# Fitting a nanobody to a KTSC domain

The surface this nanobody covers is a largely hydrophobic stretch of helix, bordered by polar and charged residues and by nearby loops. It belongs to a KTSC domain-containing protein from Alkalihalobacterium. All structures and binding effects described here are computed, and however reasonable they look, none has been measured.

Target sequence: MTLSYTTIDTENIESIAYDKTTKKFHVRFKTGEIFVYYAVTEQSYVSFMASNEKENYYLKMIKGKYEERKVS

Starting nanobody: QVQLQESGGGLVQAGGSLRLSCTYSGQISSILLLGWFRQAPGKERETVATIFTSDGVTQYADAVKGRFTISRDNAKDTVYLEMNSLKPEDTAVYYCASFSSSELENGSFNWGQGTQVTVSS

Here is the predicted structure of the unmutated complex.
């Protein structure tokens, strides 16, 4: 399966991807930095996709709630 | 694919009530979330209410909380939006949507054609 990035173009986030097999949530920032979040449930991903304020959702519900790895 | 069709829109006076219905069909076993969204003139489409198919958990936008109720009738493959205490600012085209995923595609929304709700003062 090919990991597919979705452009969301918020103030700071350029795109995201979710791998439901590995439960990894990838966040690419406009700075070029990419962070990977581990053990993110599909329900959390779907909630992110359905949210009105996606960057706010990220800051409140993803950042700091899951194991994080910066990928350069 | 999932097909969705809304009904129940119309003109209503402020303080009134309206119930929207949305029938869904096709690959409905792949649906993870059903929801109602709206777009007012000159504004971006926004989430109004959603319901997860796995556990029935609902979520609401702050602007409609306490006034709108999303519900689902699995026997009829229908999701509803019961709108009470309507305000002129609720005027918008209301869309029913599903969020589905498959082995070949990442999750995506499937949209209905929309139904106009107009709330007069």
């Amino acid at each position: 399966m090919t990991l597919s990035y979705t452009t969301i173009d918020t103030e700071n986030i350029e795109s995201i991807a979710y791998d439901k097999t590995t439960k990894k949530f990838h966040v690419r920032f406009k700075t070029g930095e990419i962070f990977v979040y581990y053990a993110v449930t599909e329900q959390s991903y779907v909630s992110f996709m359905a949210s009105n304020e996606k960057e706010n959702y990220y800051l409140k519900m993803i950042k700091g709630k899951y194991e994080e790895r910066k990928v350069s | 694919q999932v097909q969705l069709q809304e009904s129940g829109g119309g003109l209503v006076q402020a303080g009134g009530s309206l119930r929207l219905s949305c029938t869904y069909s096709g690959q409905i076993s792949s649906i993870l979330l059903l929801g109602w969204f709206r777009q007012a003139p000159g504004k971006e489409r926004e989430t109004v209410a959603t319901i997860f198919t796995s556990d029935g958990v609902t979520q609401y936008a702050d602007a409609v909380k306490g006034r709108f109720t999303i519900s689902r009738d699995n026997a009829k493959d229908t999701v509803y939006l019961e709108m009470n205490s309507l305000k002129p600012e609720d005027t918008a085209v209301y869309y029913c949507a599903s969020f589905s995923s498959s082995e070949l595609e990442n999750g995506s929304f499937n949209w209905g054609q929309g139904t106009q709700v107009t709330v007069s003062s």

Numbering runs sequentially along each chain and follows no antibody scheme. Mutations are always in the binder. Each mutant is built from and compared with the reference, the best design so far, which is initially the starting nanobody.

## T50M + F52T

Problem: In CDR2, T50 grazes target A50, while F52 rests against target Q43 and V46. What do a longer side chain at 50 and a smaller one at 52 do?

Solution: Predicted affinity falls sharply, and the model finds no reliable placement for the binder. Losing the ring may uncover V46, or methionine may crowd the helix; the pair cannot be separated.

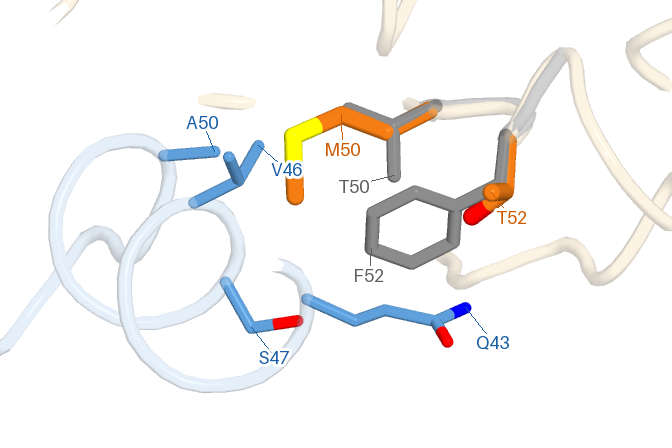
T50M + F52T overlaid on the reference pose, with old side chains gray, new ones orange and target Q43, V46, S47 and A50 blue. These views use one predicted model apiece and draw its polar contacts as dashes; some don't hold up in repeat predictions, and the text doesn't count them.

## F52Y

Problem: Tyrosine keeps the ring that covers target Q43 and V46 and adds a hydroxyl. Does that help?

Solution: The mutant is predicted to bind worse. Y52 retains both contacts and hydrogen-bonds to target S47. Perhaps the bond does not repay the cost of taking the hydroxyl out of water.

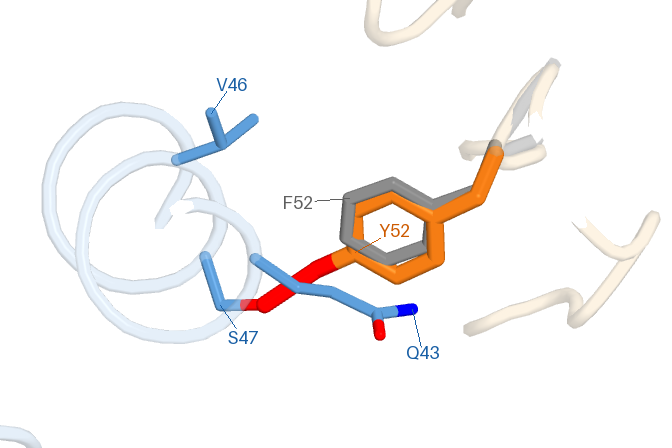
F52Y beside target Q43, V46 and S47.

## I28T + N106Q

Problem: I28 in CDR1 has no lasting target contact, and N106 in CDR3 hydrogen-bonds to the backbone of target S4. What follows from a polar residue at 28 and a longer amide at 106?

Solution: Predicted affinity rises, and this mutant becomes the reference. Q106 lies against S4 and bonds to the backbone of target Y18. Binder G107 gains a backbone hydrogen bond to target Y45, while binder S101 loses its bond to target E42. Glutamine's reach may reseat the loop, although T28, still out of contact, could contribute.

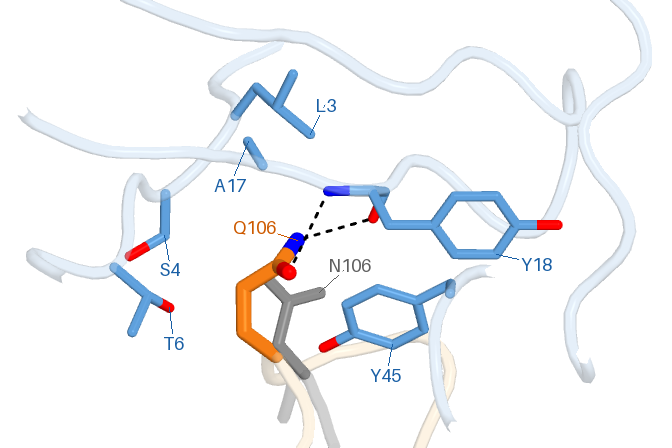
N106Q among target S4, T6, Y18 and Y45.

## S102V + E103L

Problem: S102 and E103 in CDR3 only brush target K20. Would hydrophobic side chains serve better?

Solution: The predicted effect is negative. V102 bonds to K20 through its backbone, and L103 remains marginal. Binder S101 and Q106 bond to target E42 and S4, but G107 loses its bond to Y45 and L32 leaves V46. The new side chains apparently bury little, and an acid near a lysine is gone.

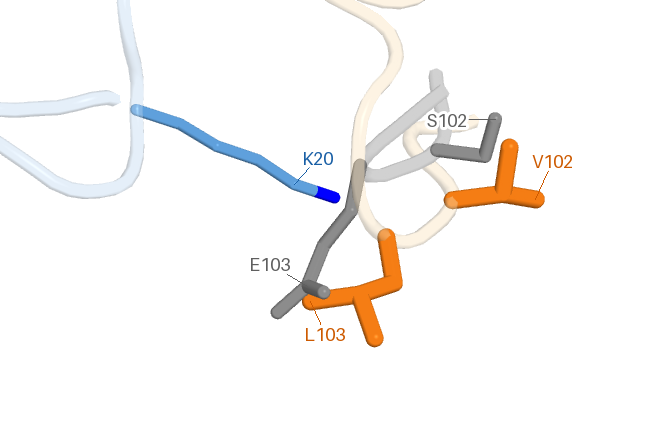
S102V + E103L near target K20.

## T50G + G107K

Problem: T50 lightly touches target A50, and the backbone of G107 bonds to target Y45. What if one loses its side chain and the other gains one?

Solution: Predicted affinity is much lower. K107 bonds to target S4 and leans on T6, but the Y45 bond disappears, G50 makes no lasting contact, and binder L32 leaves target V46. Lysine may distort a turn suited to glycine, or removing threonine may loosen CDR2.

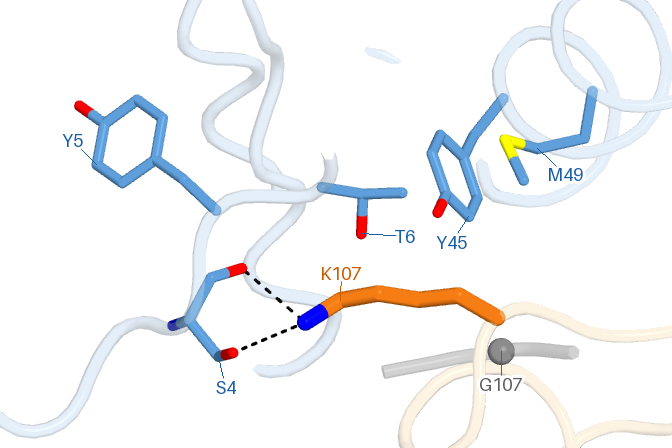
G107K with target S4, T6, Y45 and M49.

## L33G + F99R

Problem: L33 in CDR1 meets target V46, and F99 in CDR3 covers target Y45, V46 and M49. Can glycine and arginine stand in?

Solution: The predicted effect is strongly negative, with no trustworthy binding geometry. Together the mutations probably strip hydrophobic cover from V46 and put a charge against a nonpolar surface.

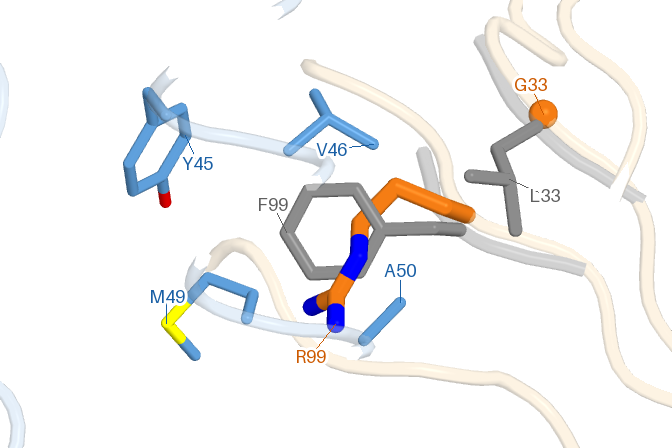
L33G + F99R overlaid on the reference pose by target Y45, V46, M49 and A50.

## F52H + Q106T

Problem: F52 contacts target Q43 and V46, while Q106 touches target S4 and bonds to Y18. How do a polar ring and a shorter side chain fare?

Solution: This mutant is predicted to bind far worse. H52 bonds to Q43 and target S47 but leaves V46. T106 settles against Y18 and target Y45, and binder G107 loses its Y45 bond. Trading hydrophobic contact for hydrogen bonds at 52 is a plausible cause, though it is not isolated.

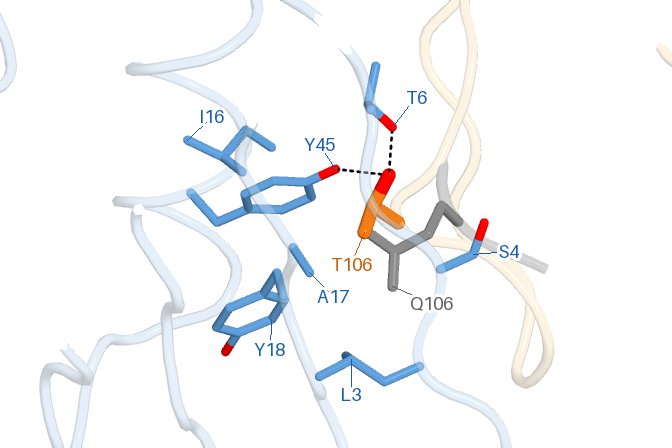
Q106T near target S4, Y18 and Y45.

## F52L + F99V + Q106Y

Problem: F52 and F99 flank target V46, and Q106 reaches target S4 and Y18. What happens when both rings become aliphatic and 106 becomes aromatic?

Solution: Predicted affinity falls steeply, and the binder adopts another pose. L52 skims target E42 and Q43, V99 skims V46, and Y106 skims Y45 and M49. The smaller side chains probably cannot span the helix as the rings do.

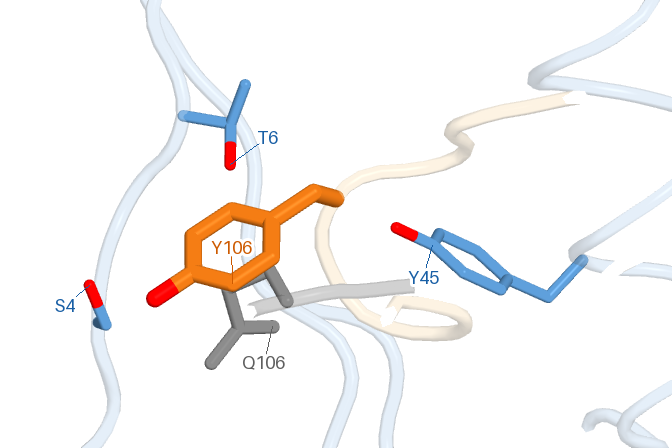
Q106Y with target S4, T6 and Y45, the old binder overlaid on the new pose.

## F109I

Problem: F109 in CDR3 lies over target M49 and A50. Is another hydrophobic residue equivalent?

Solution: Predicted affinity is far lower, and no dependable pose emerges. This single change suggests that shape matters: branched isoleucine lacks the broad, flat face of phenylalanine.

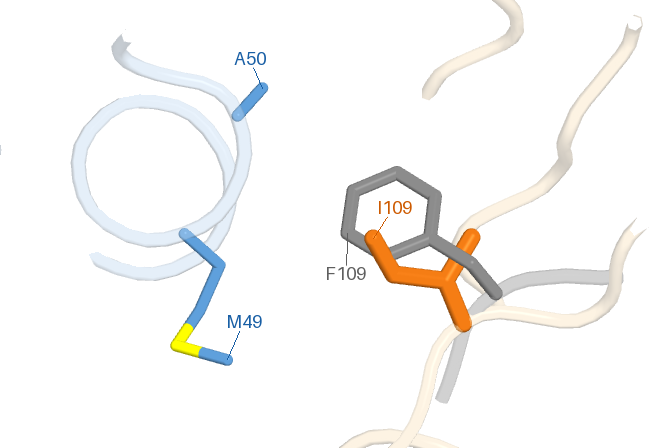
F109I beside target M49 and A50.

## S101R

Problem: S101 in CDR3 makes only glancing contact with target K20 and E42. What does a long, positive side chain do between a base and an acid?

Solution: The mutant is predicted to bind better and becomes the reference. R101 forms a salt bridge with E42. Binder L104 now nestles against K20 and E42 and bonds through its backbone to target Y45, while L32 leaves the helix and Q106 loses its Y18 bond. The gain may come from both the charge pair and the rearranged loop.

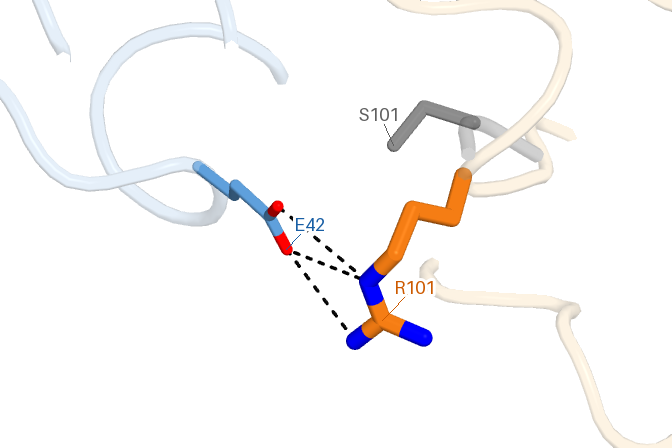
S101R with target E42, the old binder overlaid on the new pose.

## F52W + Q106F

Problem: F52 covers target Q43 and V46, and Q106 now bonds to target T6 through its backbone. Is there anything to gain from larger aromatics?

Solution: Predicted affinity is essentially unchanged, so the reference stays. W52 and F106 keep the same contacts. Tryptophan seems able to cover V46, and a backbone bond needs no particular side chain.

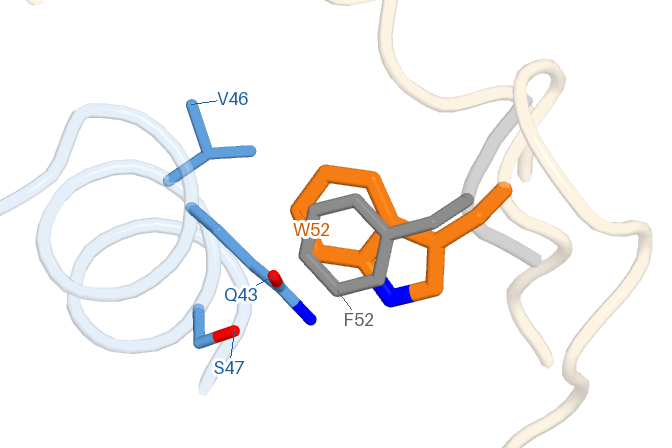
F52W beside target Q43, V46 and S47.

## S108Q

Problem: S108 in CDR3 has no persistent contact with the target. Does glutamine make a difference?

Solution: The predicted effect is large and negative, and the binder's placement becomes uncertain. The contacts do not explain this.

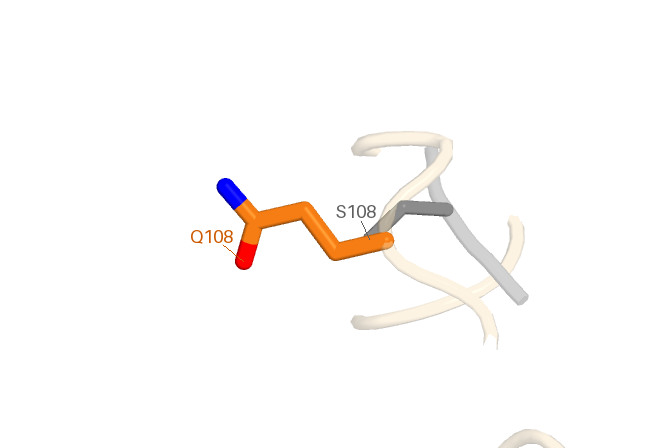
S108Q overlaid on the reference pose, with no target residue close enough to draw.

## L33E

Problem: L33 sits against target V46. Can an acid of similar size take its place?

Solution: The mutant is predicted to bind much worse, with no convincing pose. Burying a carboxylate against valine would cost it its water and supply no partner charge.

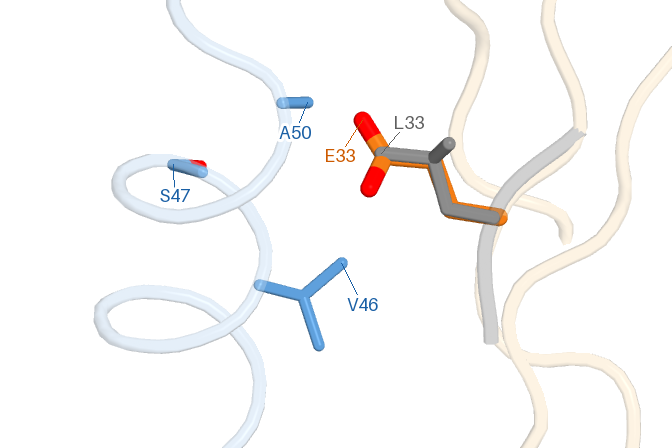
L33E overlaid on the reference pose near target V46, S47 and A50.

## L104S + F109R

Problem: L104 fits among target Y18, K20, E42 and Y45, while F109 covers target M49 and A50. What do polar replacements bring?

Solution: Predicted affinity falls a long way, and the model cannot settle on a complex. Both mutations remove hydrophobic contact. Since F109I is damaging alone, this result cannot establish how much L104 matters.

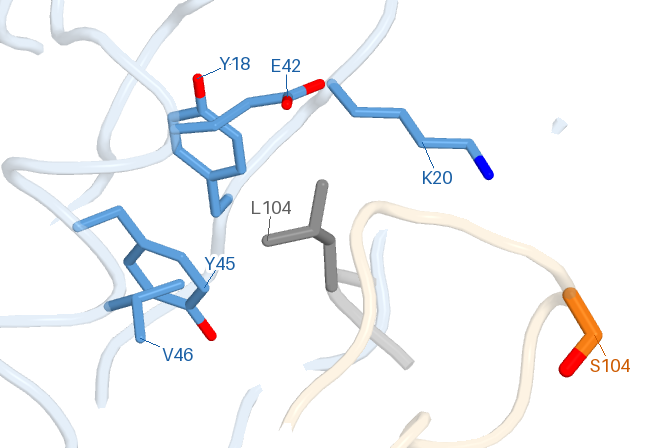
L104S overlaid on the reference pose among target Y18, K20, E42 and Y45.

## L33F + R101E + G107W

Problem: L33 touches target V46, R101 pairs with target E42, and G107 passes close to target T6, Y45 and M49. What comes of two added rings and a reversed charge?

Solution: The predicted effect is severely negative, leaving no credible pose. E101 could repel E42, and either ring could crowd the interface.

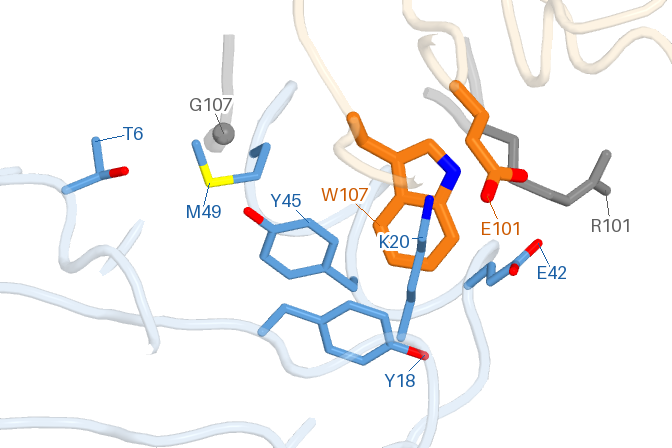
R101E + G107W overlaid on the reference pose by target T6, K20, E42, Y45 and M49.

## S54G + E103N + S108Q

Problem: S54 in CDR2 grazes target Q43, while E103 and S108 have no stable target contacts. What do these peripheral changes do together?

Solution: Predicted affinity is higher, and all three mutations enter the reference. None of the new residues holds a target contact, so any explanation is indirect, perhaps a change in loop shape. S108Q is unfavorable alone, so its effect seems to depend on context.

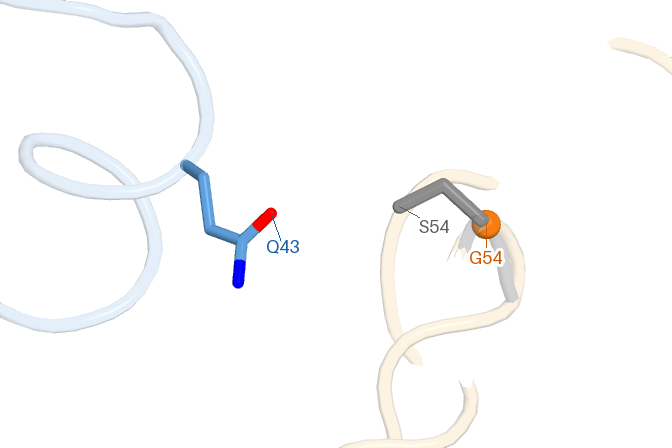
S54G near target Q43.

## D55N + R101S + Q106T

Problem: D55 in CDR2 bonds to target Q43, R101 pairs with target E42, and the backbone of Q106 bonds to target T6. What happens when both charges go and 106 shortens?

Solution: The predicted effect is neutral, and the reference stands. N55 and T106 preserve their bonds, while S101 merely brushes target K20. The salt bridge may be dispensable in this background, or the other changes may offset its loss.

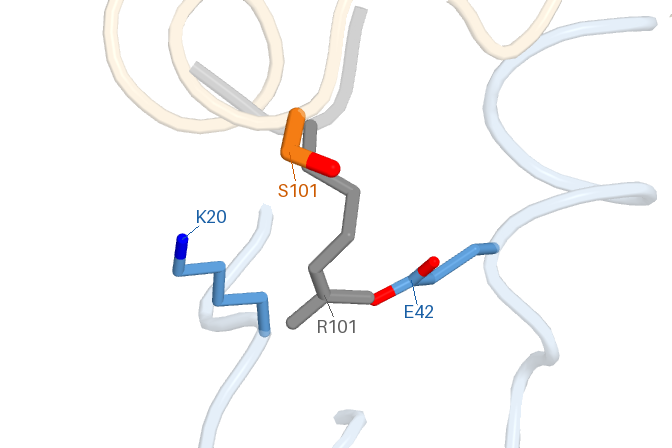
R101S with target K20 and E42.

## F99Y + F109L

Problem: F99 covers target Y45, V46 and M49, and F109 covers M49 and A50. How do these conservative substitutions fare?

Solution: Predicted affinity is markedly lower. Y99 keeps V46 and M49 but loses Y45, and L109 loses steady contact altogether. New bonds from binder R101 and E105 to target K20 do not compensate. As with F109I, the missing ring is a likely cause, though Y99 may share the blame.

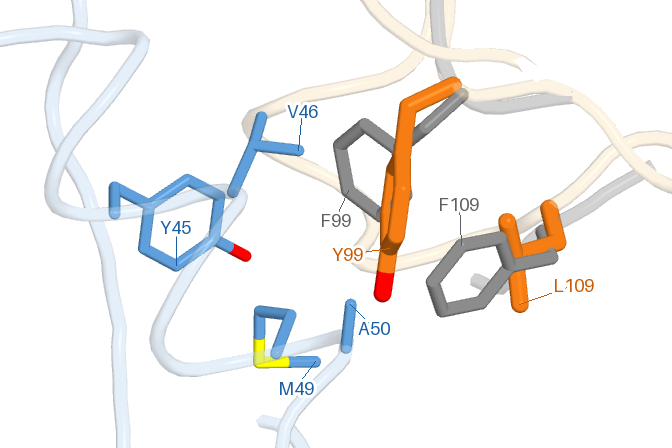
F99Y + F109L against target Y45, V46, M49 and A50.

## F52I + G107E + F109Y

Problem: F52 spans target Q43, V46 and S47, G107 lies near target T6, Y45 and M49, and F109 covers M49 and A50. What do a branched chain, an acid and a hydroxyl do here?

Solution: The mutant is predicted to bind far worse. I52 retains only Q43, E107 presses against T6 and M49, and Y109 hardly reaches the helix. Binder D55, F99 and L104 also lose contacts, although R101 gains some. Poorer coverage of the helix probably outweighs the additions.

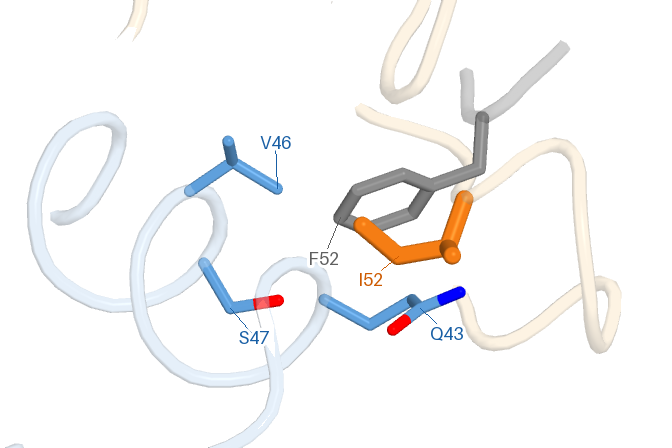
F52I beside target Q43, V46 and S47.

## The resulting design

The best design carries I28T + S54G + S101R + E103N + N106Q + S108Q. It is predicted to bind far better than the starting nanobody, and its interface is modelled with confidence.

Final sequence: QVQLQESGGGLVQAGGSLRLSCTYSGQTSSILLLGWFRQAPGKERETVATIFTGDGVTQYADAVKGRFTISRDNAKDTVYLEMNSLKPEDTAVYYCASFSRSNLEQGQFNWGQGTQVTVSS

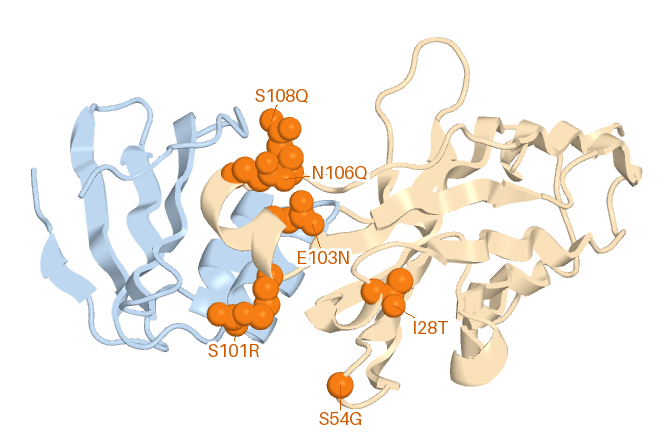
The whole final complex, with the target pale blue, the binder pale orange and the mutated side chains as orange spheres.

## What this target wants

Above all, the predictions favor hydrophobic cover for target Y45, V46, M49 and A50. In the binder, that means leucine at 33, phenylalanine at 99 and 109, and a large hydrophobic ring at 52, where phenylalanine is retained and tryptophan appears tolerated. The evidence from single mutations is at 33, 52 and 109.

Around this core, binder L104 fits against target Y18, K20, E42 and Y45. Arginine at 101 suits target E42, though its benefit appears to depend on context. Hydrogen bonds run from binder D55 to target Q43, from the backbone at 106 to target T6, and from framework T47, never varied, to target A50 and N52. Positions 55 and 106 seem to accept alternatives.

The predictions disfavor charges on the hydrophobic face, smaller or more polar replacements for the rings and, less certainly, large side chains at 107. An added hydrogen bond is no guarantee of higher predicted affinity, and residues away from the target still need judging in combination.